# A nanobody against Smoothelin-like protein 1

Target, Smoothelin-like protein 1 from Thoracicalcarea: MLFWVQCRLRDYKTIKVENFSTSWADGMAFCALIHHFFPDAFDFNKLDPRNRRYNFDLAFRTADQRAGIFPLLDADDMVSMEKPDWKSVFAYIQSIYAVLK

Starting nanobody binder, numbered sequentially along its chain: QVQLVESGGGLVQAGGSLRLSCTASGYSGSIHQMAWYRQAPGKERELVAAINILGITKYADSVKGRFTISRDNTKNTVSLQMDSLKPEDTAVYYCNARGYRRETRPLLDFWGQGTQVTVSS

Backbone model:
Amino acid sequence: MLFWVQCRLRDYKTIKVENFSTSWADGMAFCALIHHFFPDAFDFNKLDPRNRRYNFDLAFRTADQRAGIFPLLDADDMVSMEKPDWKSVFAYIQSIYAVLK
Amino acid sequence: QVQLVESGGGLVQAGGSLRLSCTASGYSGSIHQMAWYRQAPGKERELVAAINILGITKYADSVKGRFTISRDNTKNTVSLQMDSLKPEDTAVYYCNARGYRRETRPLLDFWGQGTQVTVSS
């Protein structure tokens, strides 16, 4: 799974995914992964890593609207935690993989 | 054309149980997610429970611990076991099924006609 994500994101120079927890904490990796599959959905280069809630909402909403992937993660929960729960992140990424691989 | 056939709605007393069932037919591709939504009069349609092809589930907070979604991928059937029903659960319940084809990029989003669930006090 980690290798699959890294391969999808190889053209996203500002994004480094090394785990299923802290690498996803600012929402930018989620946005990059969804943008890889739907490059017309939003402008990735305008995103700010400091806008964590906006980034989570954008990625989760886009995946739901474009691919029918229900948000297994809650943007409010994600921003309230210092470190994302790796099991929850992994489960969501598996659901993306199952649909978009 | 895809058809979603819902069953199991009805009238039940508070504290009772109902089991909704929905079968998707007429779709030749993969249905990767199935869900139940509900809409009470004067309210927006809300998600009740969803289950994906991996068996991962999501529930609205208002139904956690009382409702259980399950899926039979071989029959494209989704079920919702509703226990400890409350008058607040009264609504039209809709079955939803989603398929995605990367080649065409349109999300294929199918809805049942709805089944009434009425919980009397």
């Amino acid at each position: 799974m980690l290798f699959w994500v890294q391969c999808r994101l190889r053209d996203y120079k500002t994004i480094k995914v090394e785990n299923f927890s802290t690498s996803w904490a600012d929402g930018m990796a989620f946005c990059a992964l969804i943008h890889h599959f739907f490059p017309d959905a939003f402008d990735f280069n305008k995103l700010d890593p400091r806008n964590r809630r906006y980034n989570f909402d954008l990625a989760f909403r886009t995946a739901d609207q474009r691919a029918g992937i229900f948000p297994l993660l809650d943007a409010d929960d994600m921003v309230s935690m210092e470190k994302p729960d790796w099991k929850s992140v992994f489960a969501y990424i598996q659901s993306i993989y199952a649909v978009l691989k | 054309q895809v058809q979603l056939v819902e069953s199991g709605g009805g009238l039940v007393q508070a504290g009772g149980s109902l089991r909704l069932s929905c079968t998707a037919s007429g779709y030749s591709g993969s249905i990767h997610q199935m869900a139940w939504y509900r809409q009470a009069p004067g309210k927006e349609r809300e998600l009740v429970a969803a289950i994906n092809i991996l068996g991962i589930t999501k529930y609205a907070d208002s139904v956690k611990g009382r409702f259980t979604i399950s899926r039979d991928n071989t029959k494209n059937t989704v079920s919702l076991q509703m226990d400890s029903l409350k008058p607040e659960d009264t609504a039209v319940y809709y079955c939803n099924a989603r398929g995605y084809r990367r080649e065409t990029r349109p999300l294929l989003d199918f809805w049942g006609q709805g089944t009434q669930v009425t919980v009397s006090s």

All structures and binding effects described here were computed, not measured.

## CDR2 and neighbouring CDR1

The first variant carried Ile53Leu in the binder's CDR2. The starting design had no reliably modelled placement on the target, so Ile53 had no assignable contacts. Relative to this parent, the mutation reduced predicted binding. The placement stayed uncertain, leaving no structural explanation.

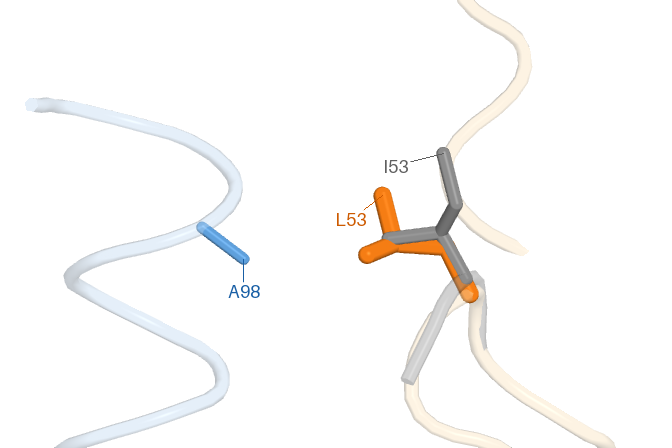
Ile53Leu near target Ala98, with the old side chain gray, the new one orange and the target blue. Each close-up shows one of several predicted models, with close polar atoms joined by dashes; the text counts only contacts that most of the models share.

Ala35Pro+Leu54Arg changed a residue each in CDR1 and CDR2, neither with known partners. The predicted interaction was undermined, and the binder again found no definite position. Proline may have strained the backbone, but its effect could not be separated from that of the added charge.

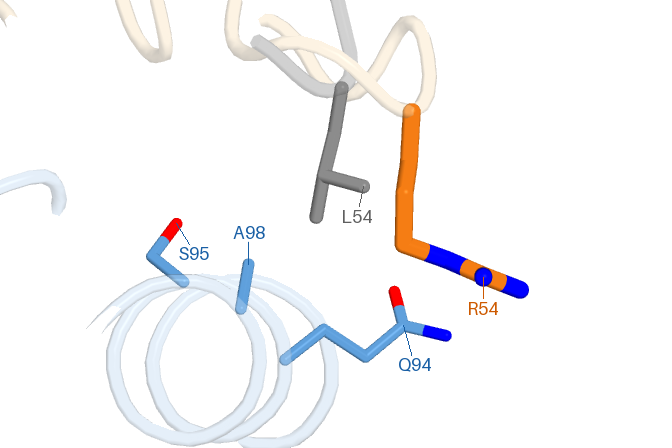
Leu54Arg beside target Gln94, Ser95 and Ala98.

Ala50Trp+Leu54Phe put aromatic rings at two CDR2 positions, also without established contacts. The variant was predicted to engage the target less well than the parent. Its orientation remained unresolved, so the cause was unclear.

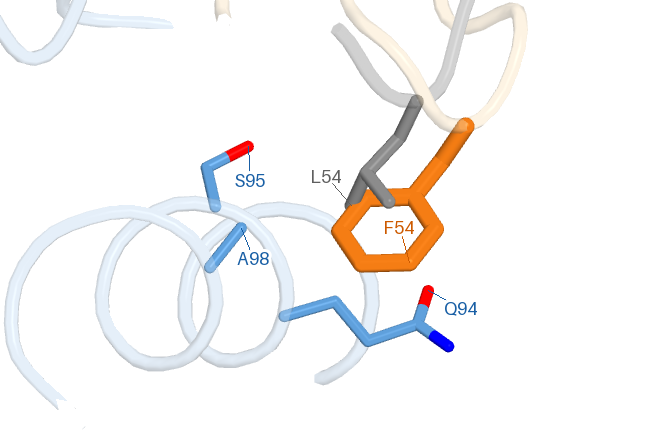
Leu54Phe beside target Gln94, Ser95 and Ala98.

Gln33Ser+Ile56Phe shortened a CDR1 side chain and enlarged one in CDR2, where contacts were likewise undefined. The predicted outcome was a large improvement, and this variant became the parent. The binder now had a well-defined position, with Ser33 against target Phe70 and Phe56 against target Leu72 and Ala91. Serine probably left room for the target's ring while phenylalanine covered a nonpolar patch, although neither mutation was tried alone.

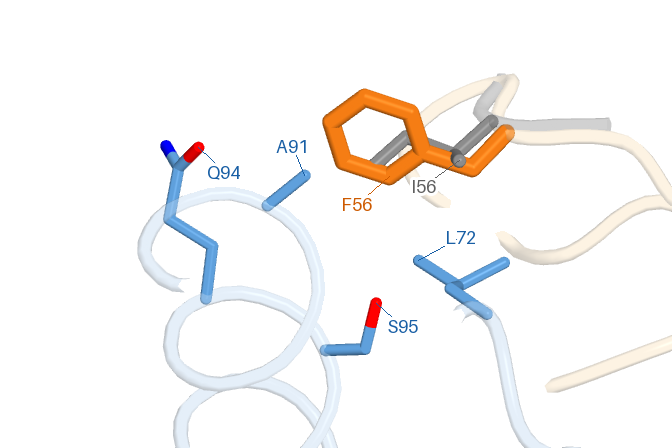
Ile56Phe among target Leu72, Ala91, Gln94 and Ser95.

## The edges of the interface

Asp109Glu lengthened an acidic CDR3 residue that made no persistent contact with the target. Predicted affinity rose, and the mutation was carried forward. Glu109 also stayed clear of the target, but binder Arg98 gained a hydrogen bond to the backbone of target Gly68. The benefit may have come indirectly, through the shape of the loop.

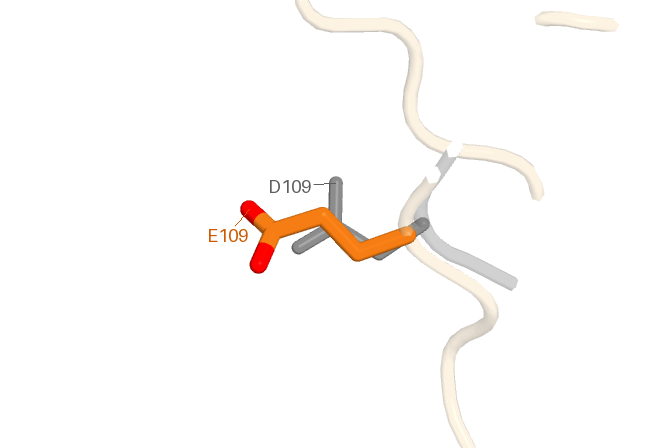
Asp109Glu, with no target residue close enough to draw.

His32Tyr replaced a CDR1 ring that rested on target Val99. It reduced predicted binding relative to the parent. Tyrosine reached target Ala98 as well as Val99, but the hydrogen bond from binder Arg98 to Gly68 disappeared. The larger ring may have nudged the neighbouring loop out of place.

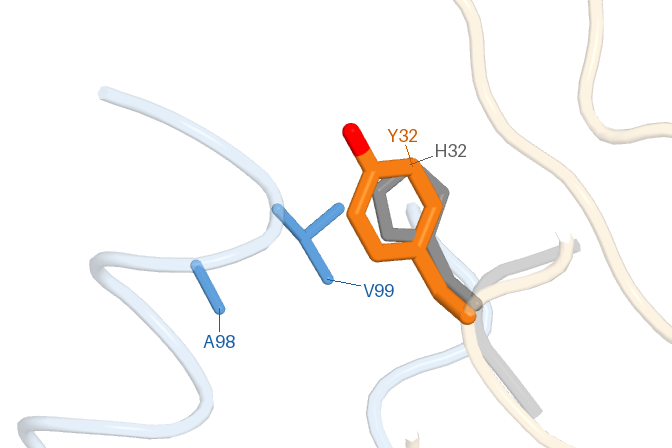
His32Tyr beside target Ala98 and Val99.

In Phe56His+Arg105Leu, the binder's phenylalanine had lain against target Leu72 and Ala91, while its CDR3 arginine only grazed target Phe37. The modelled interaction was severely undermined. His56 kept the same partners, Leu105 made no lasting contact, and the Arg98 bond to Gly68 was lost. A polar ring probably suited the nonpolar patch less well, though Arg105Leu may have contributed.

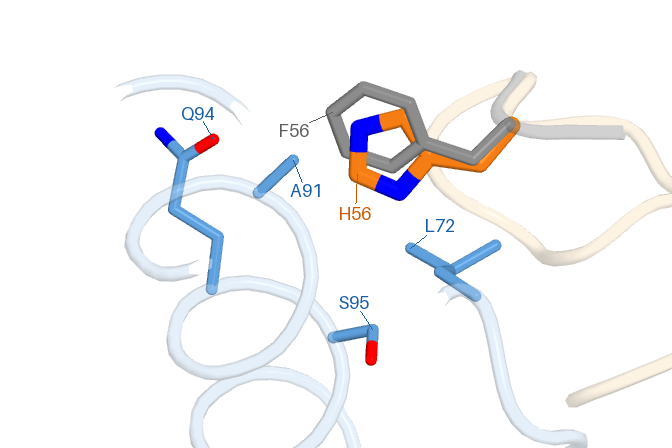
Phe56His among target Leu72, Ala91, Gln94 and Ser95.

## Around target Phe70 and Val99

Lys58Phe+Tyr100Phe altered a CDR2 lysine lying against target Phe70 and a CDR3 tyrosine nestled among target Phe38, Ala67, Val99 and Leu100. With both in place, predicted engagement was far worse than the parent's. The binder no longer settled in a reliable position, so the losses of the lysine and of the tyrosine hydroxyl could not be weighed separately.

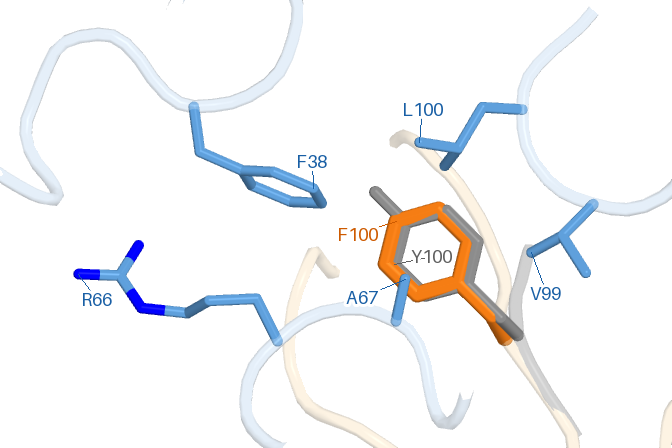
Tyr100Phe among target Phe38, Arg66, Ala67, Val99 and Leu100.

Ile51Phe+Tyr100Thr paired a change at a CDR2 residue that merely brushed target Phe70 with removal of the same tyrosine ring. The result was a steep decline in predicted binding. Phe51 remained marginal, and Thr100 held none of the tyrosine's contacts. Binder His32 and Lys58 gained hydrogen bonds to the backbone of target Ala67 and Pro71, respectively, while Arg98 lost its bond to Gly68. The new bonds apparently could not make up for the uncovered hydrophobic surface.

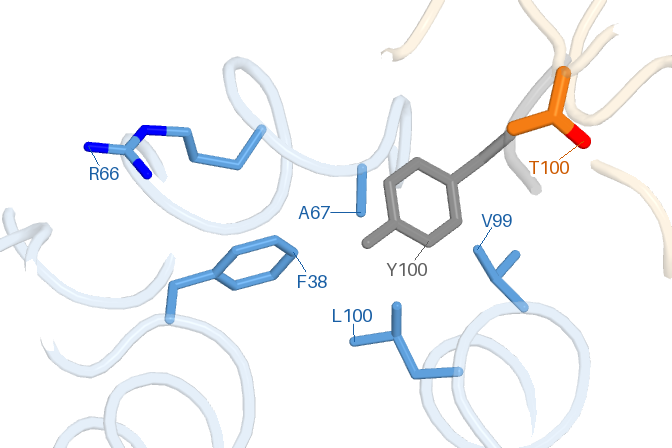
Tyr100Thr among target Phe38, Arg66, Ala67, Val99 and Leu100.

Ser33Trp+Ala50Val enlarged two small binder residues that both touched target Phe70. Predicted affinity fell sharply, and the binder shifted on the target. Val50 still met Phe70, and Trp33 spread over Ile69, Phe70, Ser95 and Val99. Binder Leu47 and Arg98 replaced Asn52 and Lys58 against Phe70, Lys58 hydrogen-bonded to the backbone of target Leu72, and Leu54 left target Ala98. The added bulk probably crowded the space that had received Phe70.

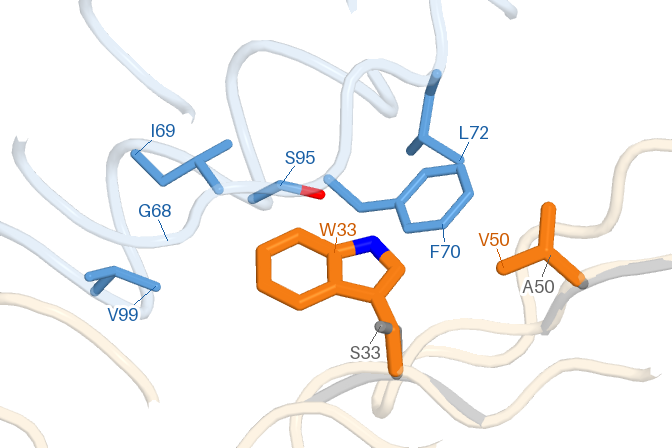
Ser33Trp+Ala50Val around target Ile69, Phe70, Ser95 and Val99, with the parent laid onto the variant's pose.

Arg98His+Tyr100Asn changed the CDR3 tyrosine along with an arginine that formed a salt bridge to target Asp64 and both touched and hydrogen-bonded to Gly68. The pair greatly reduced predicted binding. His98 lay against Ala67 and Gly68 without either polar interaction, and Asn100 had no stable partner. Binder Ser33 traded Phe70 for a hydrogen bond to the Gly68 backbone, and Leu107 moved from Gly68 to Val99. Losing both charge pairing and aromatic packing was the likely cause.

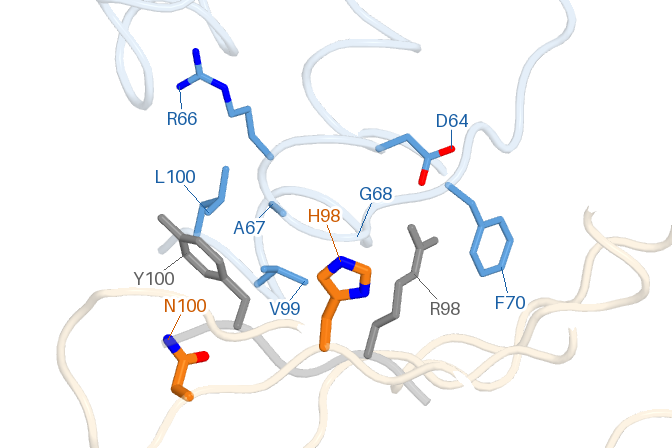
Arg98His+Tyr100Asn near target Asp64, Ala67, Gly68, Val99 and Leu100.

Tyr100Val+Arg102His replaced the tyrosine in its hydrophobic site and a CDR3 arginine that leaned on target Phe37 and hydrogen-bonded to the backbone of target Leu100. The predicted interaction was undermined. Neither new residue kept a consistent contact, and the Arg98 bond to Gly68 was lost. Both side chains were probably too short to reach the old partners.

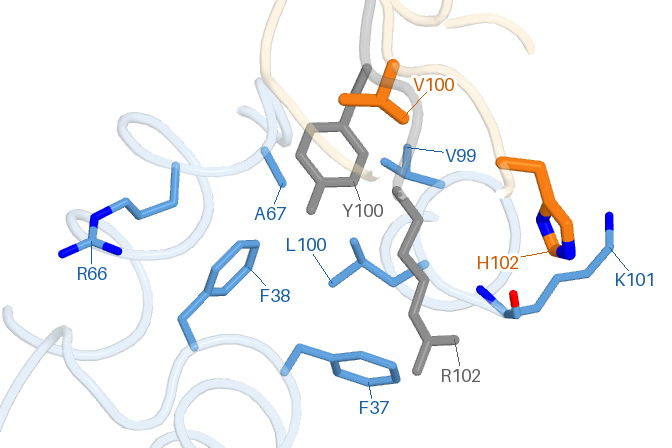
Tyr100Val+Arg102His near target Phe37, Phe38, Val99, Leu100 and Lys101.

Ser33Thr+Tyr100Asn added a methyl group to the serine beside target Phe70 and again changed the tyrosine next to Phe38 and Val99. The variant was predicted to engage the target far less well than the parent. Thr33 retained Phe70 and hydrogen-bonded to the Gly68 backbone, which Arg98 ceased to do. Asn100 lost the tyrosine's packing, a plausible cause, though threonine may also have fitted poorly.

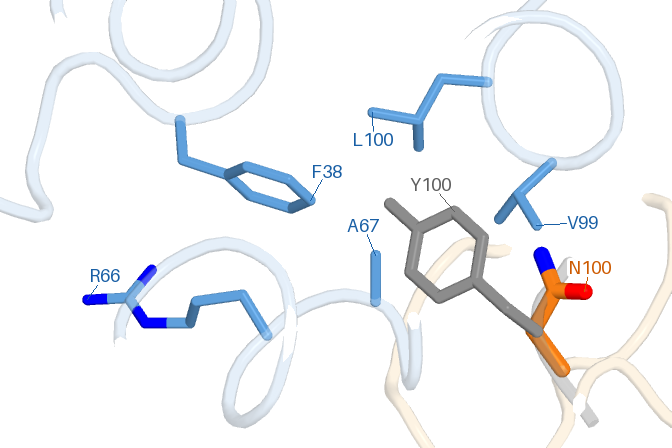
Tyr100Asn among target Phe38, Arg66, Ala67, Val99 and Leu100.

## Along target Arg66 to Phe70

Ile53Val+Leu107Met changed a CDR2 residue in faint contact with target Ala98 and a CDR3 leucine lying along target Arg66, Ala67 and Gly68. Predicted binding declined. Val53 drew away from the target, while Met107 kept Ala67 and Gly68 and exchanged packing on Arg66 for a hydrogen bond between their backbones. Flexible methionine may have fitted less snugly, but the contacts did not settle the cause.

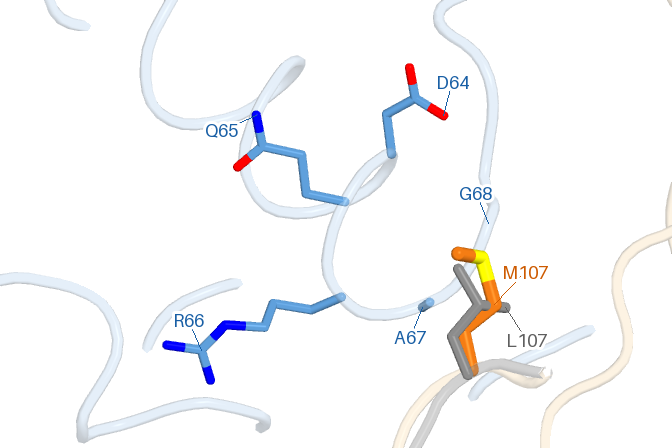
Leu107Met along target Asp64 to Gly68.

Lys58Ile changed only the binder lysine that lay against target Phe70. Predicted affinity dropped steeply, and the binder's placement became uncertain, as it had in the variant containing Phe58. This mutation alone was enough, suggesting that the site needed lysine's long, flexible chain or its charged tip more than extra hydrophobicity.

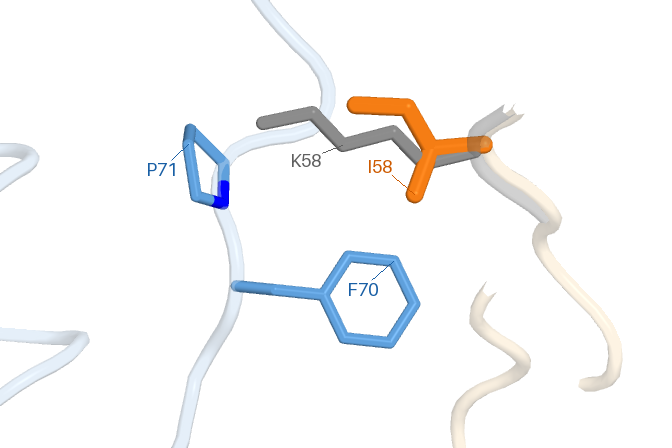
Lys58Ile near target Phe70 and Pro71, with the variant laid onto the parent's pose.

His32Trp+Phe56Asn replaced the binder's rings on target Val99 and on Leu72 and Ala91. It greatly reduced predicted binding. Trp32 touched Gly68 and Ile69 as well as Val99, Asn56 kept only Leu72, and the Arg98 bond to Gly68 vanished. As in earlier variants, bulk at position 32 and polarity at 56 were both plausible liabilities.

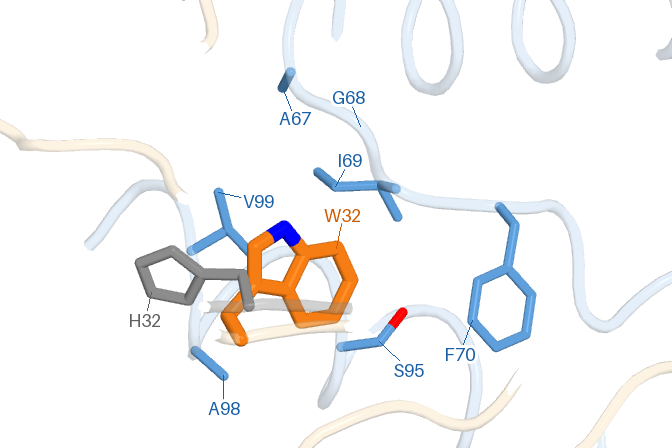
His32Trp near target Gly68, Ile69, Ala98 and Val99.

Ser33Asn modestly enlarged the binder serine touching target Phe70. Due to this single mutation, the predicted interaction was badly undermined. Asn33 stayed on Phe70 and hydrogen-bonded to the Gly68 backbone, while Arg98 lost that bond. Taken with the threonine and tryptophan variants, this suggested there was little room for anything larger than serine.

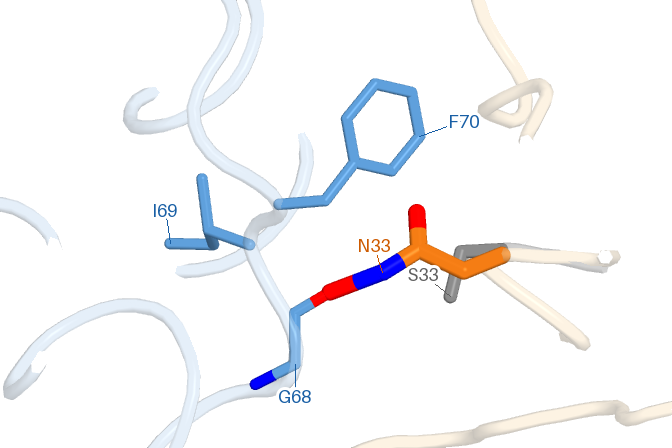
Ser33Asn beside target Gly68, Ile69 and Phe70.

## Within CDR1 and CDR3

Ile31Leu+Pro106Ile changed a CDR1 and a CDR3 residue, neither in sustained contact with the target. The variant was predicted to engage the target far better, and it became the parent. The new residues also stayed off the target. Binder Tyr100 gained contact with target Arg66, and Arg98 lost its bond to Gly68, so that bond was evidently dispensable. Removing proline may have let CDR3 settle better, but the mutations were not separated and the contacts explained little of the gain.

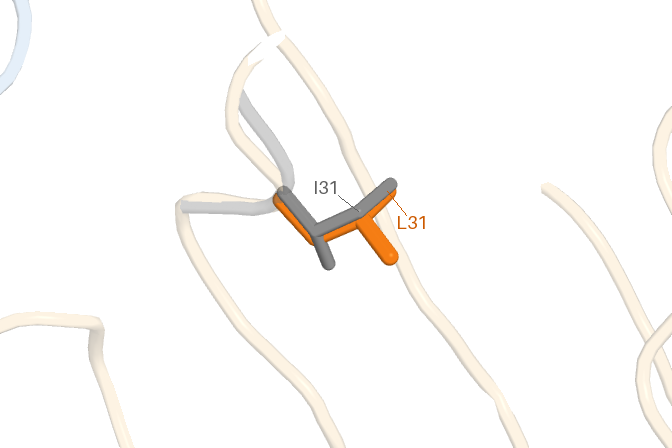
Ile31Leu, with no target residue close enough to draw.

Ile51Phe+Tyr100Leu changed the isoleucine at the fringe of target Phe70 and the tyrosine now touching target Phe38, Arg66, Ala67, Val99 and Leu100. Predicted binding declined steeply. Phe51 remained peripheral, and Leu100 of the binder reached only Ala67 and Val99. Binder Lys58 gained target Pro71 and Arg105 gained Phe37 and Phe38, while Arg102 lost its packing on target Leu100. Leucine probably filled too little of the site, though Phe51 may have shared the blame.

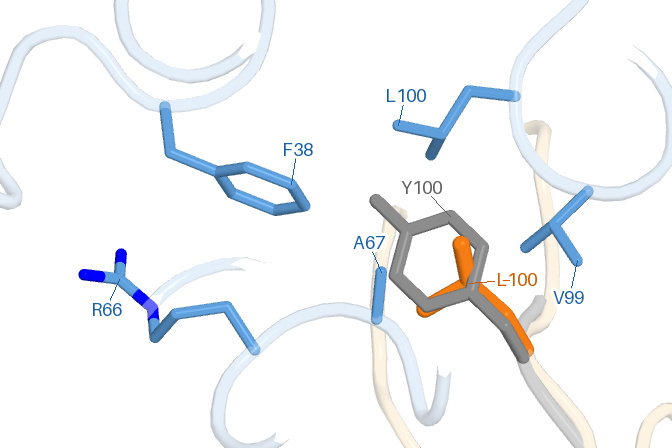
Tyr100Leu among target Phe38, Arg66, Ala67, Val99 and Leu100.

## What the target wants from a binder

The best design carried Ile31Leu+Gln33Ser+Ile56Phe+Pro106Ile+Asp109Glu and was predicted to bind far better than the start, with a well-defined interface.

Its sequence: QVQLVESGGGLVQAGGSLRLSCTASGYSGSLHSMAWYRQAPGKERELVAAINILGFTKYADSVKGRFTISRDNTKNTVSLQMDSLKPEDTAVYYCNARGYRRETRILLEFWGQGTQVTVSS

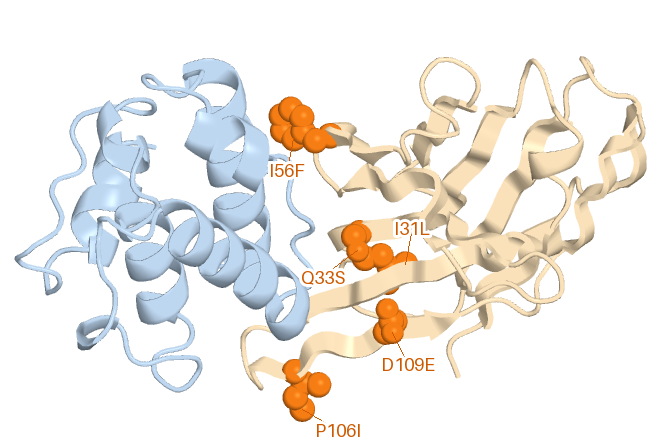
The whole final complex, with the target pale blue, the binder pale orange and the side chains that differ from the start as orange spheres.

Around target Phe70, the predictions favored small binder residues, Ser33 and Ala50, together with the long Lys58. Binder Asn52 also touched that ring and hydrogen-bonded to target Ser95. Nearby, the nonpolar Phe56 suited target Leu72 and Ala91, Leu54 covered Gln94 and Ala98, and His32 was preferred to larger rings on Val99.

In CDR3, the predictions favored Tyr100 against target Phe38, Arg66, Ala67, Val99 and Leu100. Every variant replacing it fared worse, although each carried a second mutation. Binder Arg98 supplied a salt bridge to target Asp64 and a hydrogen bond to its backbone. Arg102 lay on target Leu100 and Lys101, bonding to the latter's backbone, and Leu107 followed Arg66 to Gly68. Positions off the interface also mattered, with Glu109 and the Leu31 and Ile106 pair both favored.

The predictions argued against added bulk at binder positions 32 and 33, hydrophobic replacements for Lys58, polar residues at 56, and shorter side chains at 98, 100 and 102. Extra contacts or hydrogen bonds were a poor guide on their own, since they often appeared in variants with weaker predicted binding.